Antibody Fv design against an Aequorivita DUF2442 protein

The target is a DUF2442 domain-containing protein from unclassified Aequorivita, possibly just one domain of it: MTSKIISFEFIKDYEVRISFDDGQKFEIDLAKYLGKGFARELLDKKKFGELYIEPGGGLAWPNGYDICPVFLRNIVDKEKSELST

The starting antibody Fv is: VH: EVQLQESGPSLVKPSQTLSLTCSVTGDSITREYWSWIRKFPGNKLEYMGYISAGGGAKYHPSLKSRISITRDTSKNQYYLQLNSVTTEDTATYYCASHADGVWGAGTTVTVSS VL: DIVLTQSPATLSVTPGDSVSLSCRASQSAVNNVHWYQQKSHESPRLLIKYTDERASGIPSRFSGSGSGTDFTLSINSVETEDFGMYFCQQRFGFPYTFGGGTKLEIK

Here is the predicted structure of the unmutated complex.
Amino acid sequence: MTSKIISFEFIKDYEVRISFDDGQKFEIDLAKYLGKGFARELLDKKKFGELYIEPGGGLAWPNGYDICPVFLRNIVDKEKSELST
Amino acid sequence: EVQLQESGPSLVKPSQTLSLTCSVTGDSITREYWSWIRKFPGNKLEYMGYISAGGGAKYHPSLKSRISITRDTSKNQYYLQLNSVTTEDTATYYCASHADGVWGAGTTVTVSS
Amino acid sequence: DIVLTQSPATLSVTPGDSVSLSCRASQSAVNNVHWYQQKSHESPRLLIKYTDERASGIPSRFSGSGSGTDFTLSINSVETEDFGMYFCQQRFGFPYTFGGGTKLEIK
Repeated sequence: MTSKIISFEFIKDYEVRISFDDGQKFEIDLAKYLGKGFARELLDKKKFGELYIEPGGGLAWPNGYDICPVFLRNIVDKEKSELST
Repeated sequence: EVQLQESGPSLVKPSQTLSLTCSVTGDSITREYWSWIRKFPGNKLEYMGYISAGGGAKYHPSLKSRISITRDTSKNQYYLQLNSVTTEDTATYYCASHADGVWGAGTTVTVSS
Repeated sequence: DIVLTQSPATLSVTPGDSVSLSCRASQSAVNNVHWYQQKSHESPRLLIKYTDERASGIPSRFSGSGSGTDFTLSINSVETEDFGMYFCQQRFGFPYTFGGGTKLEIK
């Protein structure tokens, strides 16, 4: 499974909707991944809103924190598998 | 349920500043993005810009020199200011939630001497 | 700017007919296209978000499809309350843009 994030959109609070290059899309609450270290700065919604797509298709912020697209894809695939059972 | 209501003058003279208020109920304006959209005579819609959950604004490039979108979180309101208006700014102005896609009723503004 | 071209400009139908409205983008909007209905003297109402997801409270006779540059709103068995204007919007690339609209009218 190799997917790059090609677009995102803010929803509410720390939720974003992301789209992968294979056309799959999902909504995810990013707050769960901002709880430690310098990532905690991103709980400030002004800084959170500076989210961009980095080369390679991951999510990143100017403070240097990033989230790998494979990690996010695995979360979505796990959640879909659990719902289908 | 989110509700939005526009308020402001219905008539503005050329070269003056158009100022509109959007009053939001049912959710906090600090949770999402909020839009200003206008509909010209002839049914053409233009997305004017937004204010983010964090208070930053982004503007249509053609309006950037004369538009301002701001908010007052204590009143749960956000605002449109459009400077130096001309008759081409005559339109129905809507505020709208970005995430829920809910629009206000709209307010018609005529720019005329 | 991503230009959205809606066709046809006007669609005249009898209640009970099924119809499709086209929205074509000048460059890819991926899946970030939304459909609105606007009846006379009303504000726009969100019907379909993100190409194919019905908004809350929207009847199942409305559906959306497409990807990239070609998007369609389908109305299965048009009802008299469905007549009015339909707009597509893309929110993939800023400035966000709207199509010119399709008027759905009674034949």

Numbering runs sequentially along each chain. Binder residues are marked heavy or light, and unmarked residues belong to the target. All structures are computed, and each statement about binding is a prediction from a modelled interface, not a measurement.

The site is mostly a surface of strands. The heavy chain surrounds K12 with acidic side chains and also meets F10, I11, the loop residue D13 and the helical K45. The light chain covers I6, S7, R17, S19 and K25, and both chains reach E9. Each round makes a few swaps in the parent sequence, the best design so far.

Round 1 tries heavy A53Q with light N31Y/N32H, and the modelled interaction gets much weaker. In the parent, light N31 and N32 hydrogen bond to S19 and E9, while heavy A53 grazes K45. All the replacements are bulkier and may crowd the site, but the variant has no reliable pose to confirm that.

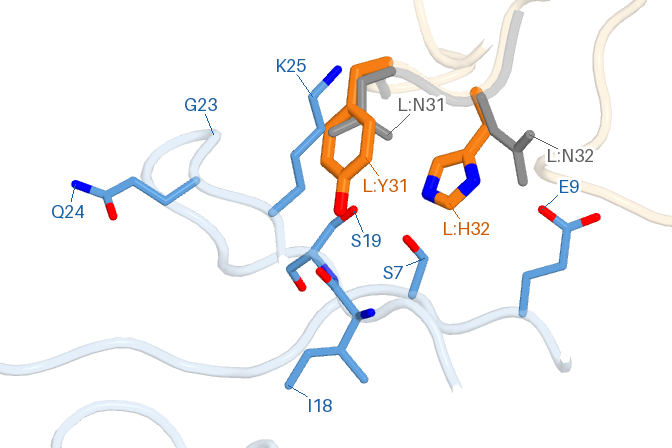
Light N31Y/N32H laid onto the parent's pose near S7, E9, S19 and K25, with old side chains gray, new ones orange and target residues blue. Here and below, any dashes link polar atoms that lie close in one sampled model; the discussion ignores those that don't recur across predictions.

In round 2, light V30N/Y50S/E53W is predicted to improve binding. Light E53 gives up salt bridges to R17 and K25, and the tryptophan lies against R17, K25, F26 and E27. A broad ring can cover the aliphatic stems of charged side chains, which plausibly suits this patch. Light S50 loses the tyrosine's contacts with E9 and R17 but keeps the backbone hydrogen bond to K25. Light N30 still rests on I6, and light K49 gains a salt bridge to E27 while sitting near the like-charged R17. The swaps share the credit, and all pass into the parent sequence.

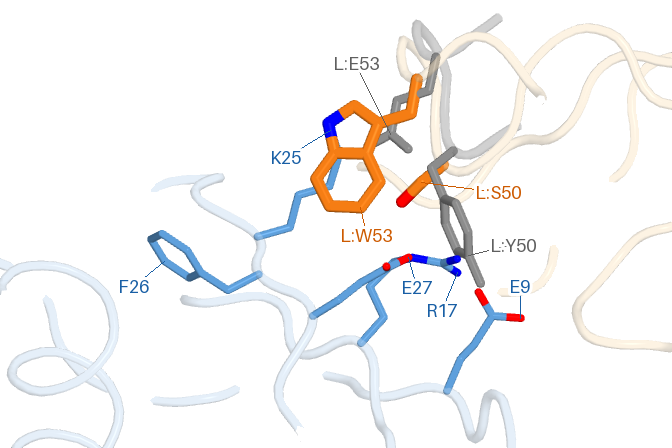
Light E53W and Y50S with E9, R17, K25, F26 and E27.

Round 3 pairs heavy Y33H with light N30V, and the modelled interaction gets stronger. The histidine packs on F10 as the tyrosine did, and the restored valine offers I6 a nonpolar partner. Heavy A99 picks up contact with K12 and light S50 with R17, while light N32 loses its hydrogen bond to E9. These small shifts do not show which swap helps. Both are carried forward.

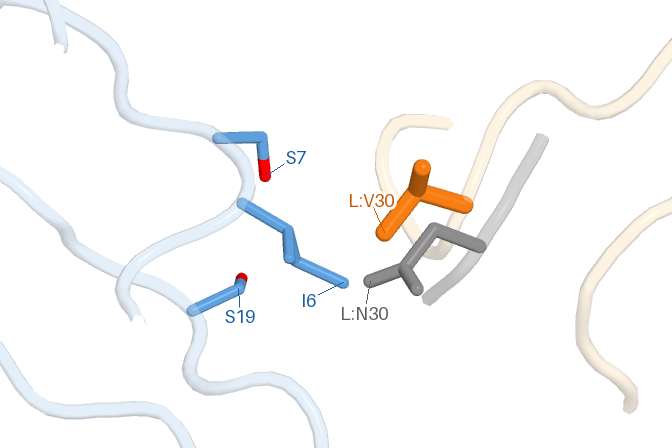
Light N30V beside I6, S7 and S19.

Heavy R31N/A99L with light H34D, in round 4, is predicted to impair binding severely. Heavy R31 holds D13 through a salt bridge, packing and a backbone hydrogen bond, and asparagine cannot supply the charge. Leucine adds bulk where heavy A99 meets I11 and K12, and light D34 puts an acid near E9. Any of these could be responsible, as no dependable pose emerges.

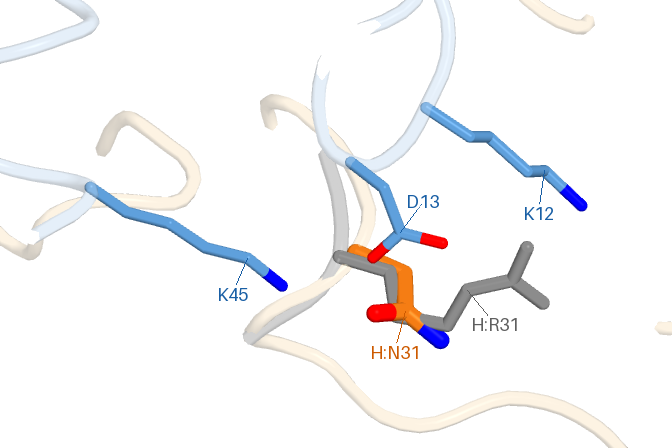
Heavy R31N laid onto the parent's pose, with K12, D13 and K45.

Round 5 tests heavy G54P with light R91S, and the modelled interaction weakens sharply. Proline packs against K45 and K46, which glycine only brushed. Light S91 hydrogen bonds to E9, but the arginine's salt bridge and packing are gone. Losing that charge pair is a likely cost, though proline may also strain the heavy loop.

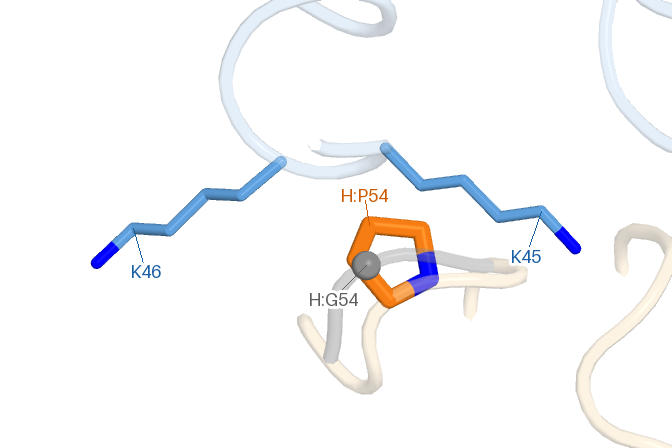
Heavy G54P next to K45 and K46.

In round 6, light H34D/S50G makes the modelled interaction weaker. Light H34 was marginally in touch with E9, and the aspartate finds no stable partner, perhaps repelled by that acid. Light G50 retains the backbone hydrogen bond to K25 but loses serine's other bond to it and the packing on R17. A new hydrogen bond from light N32 to S7 evidently does not compensate.

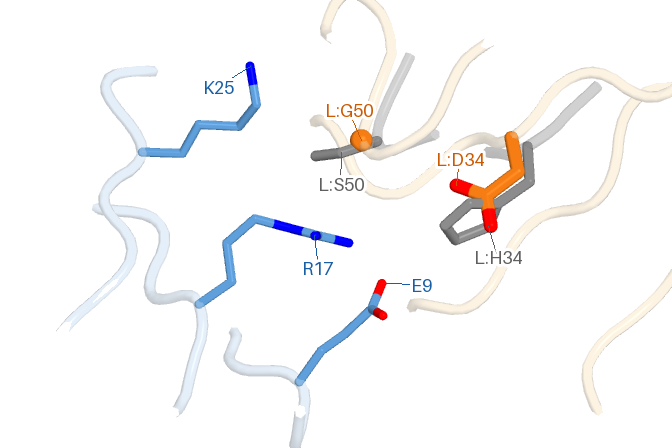
Light S50G and H34D with E9, R17 and K25.

Round 7 introduces heavy H33M/G54Q, which is predicted to impair binding heavily. A flexible chain replaces the ring against F10, and glutamine replaces the glycine beside K45 and K46. Lost ring packing or reduced backbone freedom could matter, but the variant cannot be placed with confidence.

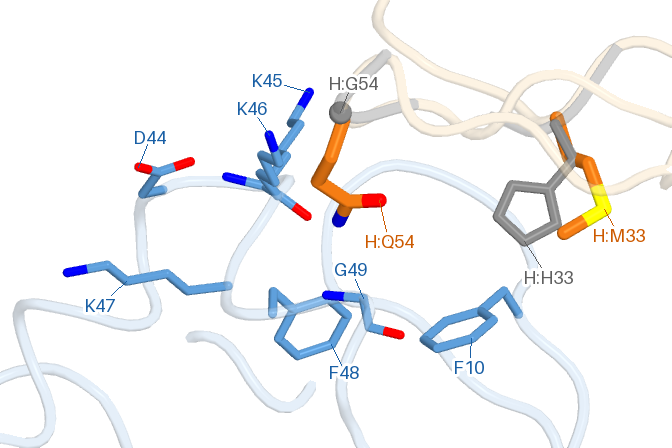
Heavy G54Q and H33M laid onto the parent's pose, near F10, K45, K46 and F48.

With heavy D100E and light W53E in round 8, the modelled interaction gets far weaker. Heavy E100 preserves the salt bridge to K12 and packs against it, although heavy A99 loses its own contact there. Light E53 pairs with K25, and light N31 now touches that lysine too. However, the tryptophan's broad cover is gone and an acid sits close to E27, which seems the more evident cost.

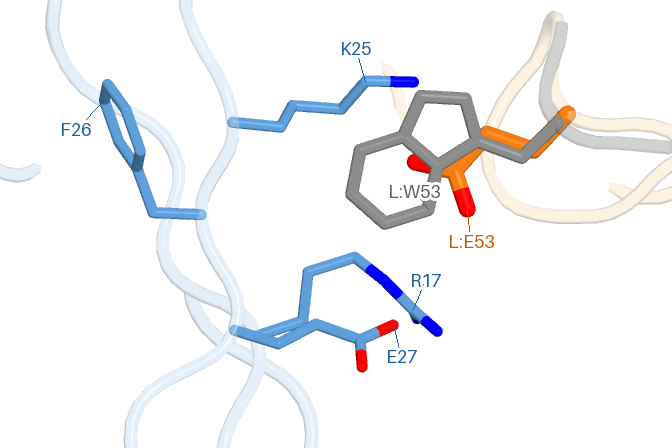
Light W53E against R17, K25, F26 and E27.

Round 9 combines heavy H33P/G54S with light W53E, for a large predicted loss of binding. The swaps remove both the ring on F10 and the ring over R17, K25, F26 and E27, and add a side chain near K45. With no trustworthy pose, their effects cannot be separated.

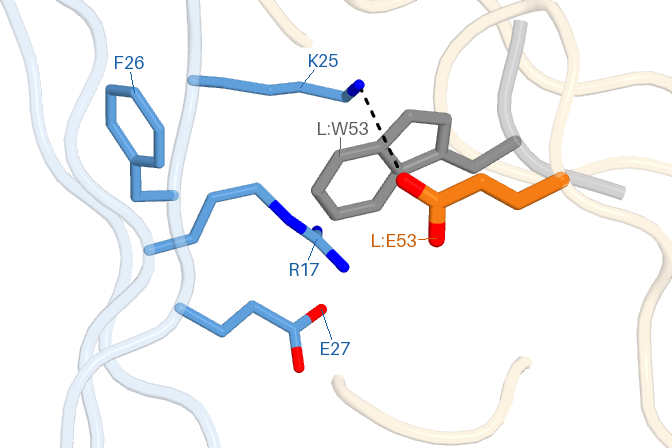
Light W53E with R17, K25, F26 and E27.

Light S50T/R91W, in round 10, leaves the modelled interaction much weaker. Threonine stays in contact with R17 and K25 and adds a hydrogen bond to R17. Light W91 still packs on E9 but cannot pair with its charge. Together with round 5, this suggests that neither a hydrogen bond nor packing can substitute for the arginine's salt bridge.

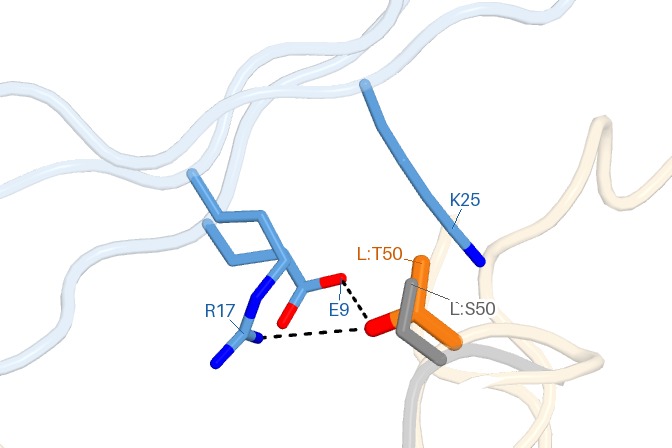
Light S50T among E9, R17 and K25.

In round 11, heavy G54S/A99V is predicted to impair binding greatly. Serine packs on K45 and K46, and valine meets I11 and K12 as alanine did. Across the interface, light S50 loses its R17 packing and a hydrogen bond to K25, while light N32 regains E9. The extra bulk may shift the whole Fv, but the contacts do not readily explain so large a drop.

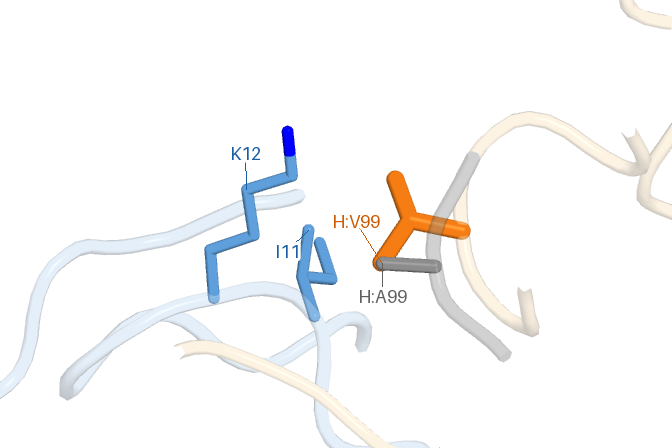
Heavy A99V against I11 and K12.

Round 12 makes heavy R31S and light D52N, and the modelled interaction is far weaker. Each swap neutralizes a salt bridge partner, heavy R31 for D13 and light D52 for K25. No convincing pose remains, which fits the idea that at least one of these pairs helps to position the Fv.

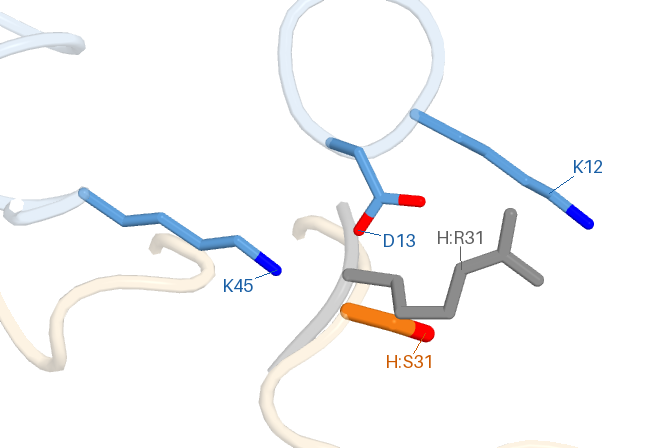
Heavy R31S laid onto the parent's pose, with K12, D13 and K45.

Light W53E/F92V is predicted to impair binding in round 13. The glutamate sits near E27 without forming a salt bridge, and valine scarcely reaches S7, where phenylalanine packed. New hydrogen bonds from light N31 to the G23 backbone and from light N32 to E9 appear not to make up for the lost aromatic surfaces.

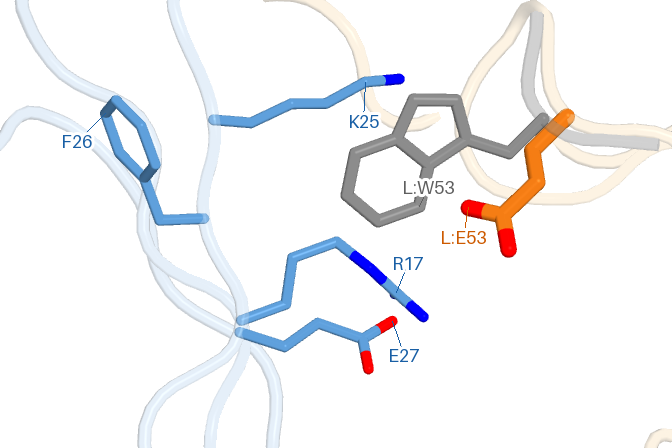
Light W53E beside R17, K25, F26 and E27.

Round 14 tries light N31R/W53E, and the modelled interaction weakens markedly. A long cation replaces the asparagine that hydrogen bonds to S19, and the tryptophan is again removed. The pose is too uncertain to assign contacts, though round 1 also fared badly with a larger residue at light 31.

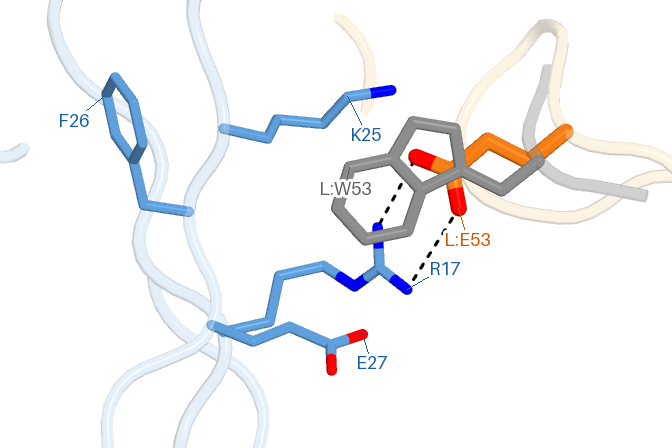
Light W53E shown with R17, K25, F26 and E27.

In round 15, heavy T30H/R31Y is predicted to impair binding severely. The hydrogen bond from heavy T30 to K45 involves backbone and might survive a swap, but tyrosine cannot form the salt bridge to D13. As with the other replacements of heavy R31, no reliable pose is found, so that arginine seems valuable despite lying near the positive K12.

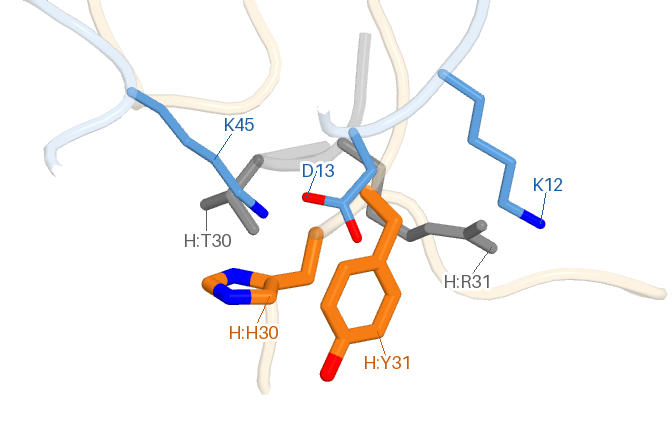
Heavy R31Y and T30H with K12, D13 and K45.

Round 16 joins heavy G54F/D100S to light F92I, and the modelled interaction gets weaker. Heavy F54 packs on F10, K45, F48 and G49, so a large residue can fit here. Heavy A53 also reaches F10, and light N32 bonds to E9. However, heavy S100 loses the salt bridge to K12, which heavy E32 takes up, and light I92 only skims S7. The losses at heavy 100 and light 92 may outweigh the new packing.

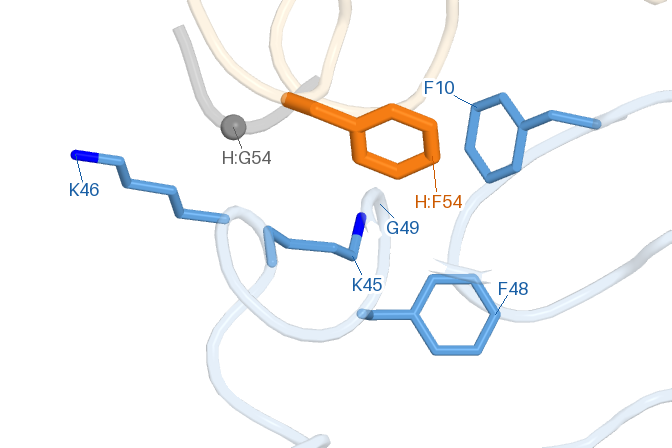
Heavy G54F among F10, K45, K46, F48 and G49.

The best design overall comes from round 3 and differs from the start by heavy Y33H and light Y50S/E53W. Its modelled interaction is much stronger than the starting one, with moderate confidence in the interface. Its sequence is: VH: EVQLQESGPSLVKPSQTLSLTCSVTGDSITREHWSWIRKFPGNKLEYMGYISAGGGAKYHPSLKSRISITRDTSKNQYYLQLNSVTTEDTATYYCASHADGVWGAGTTVTVSS VL: DIVLTQSPATLSVTPGDSVSLSCRASQSAVNNVHWYQQKSHESPRLLIKSTDWRASGIPSRFSGSGSGTDFTLSINSVETEDFGMYFCQQRFGFPYTFGGGTKLEIK

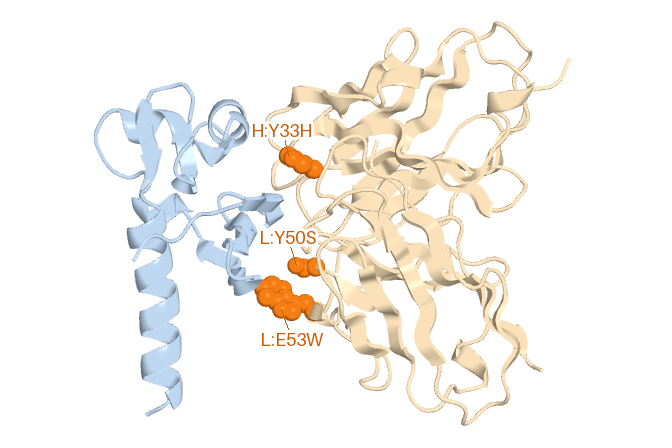
The final complex, with the target pale blue, the binder pale orange and side chains that differ from the start as orange spheres.

The predictions favor a binder that combines charge pairs with aromatic cover, although no swap was tested alone. Arginines at heavy 31 and light 91 serve D13 and E9, while aspartates at heavy 100 and light 52 serve K12 and K25. Tryptophan at light 53 spans R17, K25, F26 and E27, with a small serine at light 50. Histidine at heavy 33 meets F10, and phenylalanine at light 92 meets S7. Valine at light 30 suits I6, asparagine at light 31 suits S19, and alanine at heavy 99 fits against I11 and K12.

The predictions disfavor removing those charges or rings, placing an acid at light 53 near E27 or at light 34 near E9, and enlarging light 31 or heavy 99. Glycine remains the preferred choice at heavy 54, where no variant with added packing is predicted to bind better.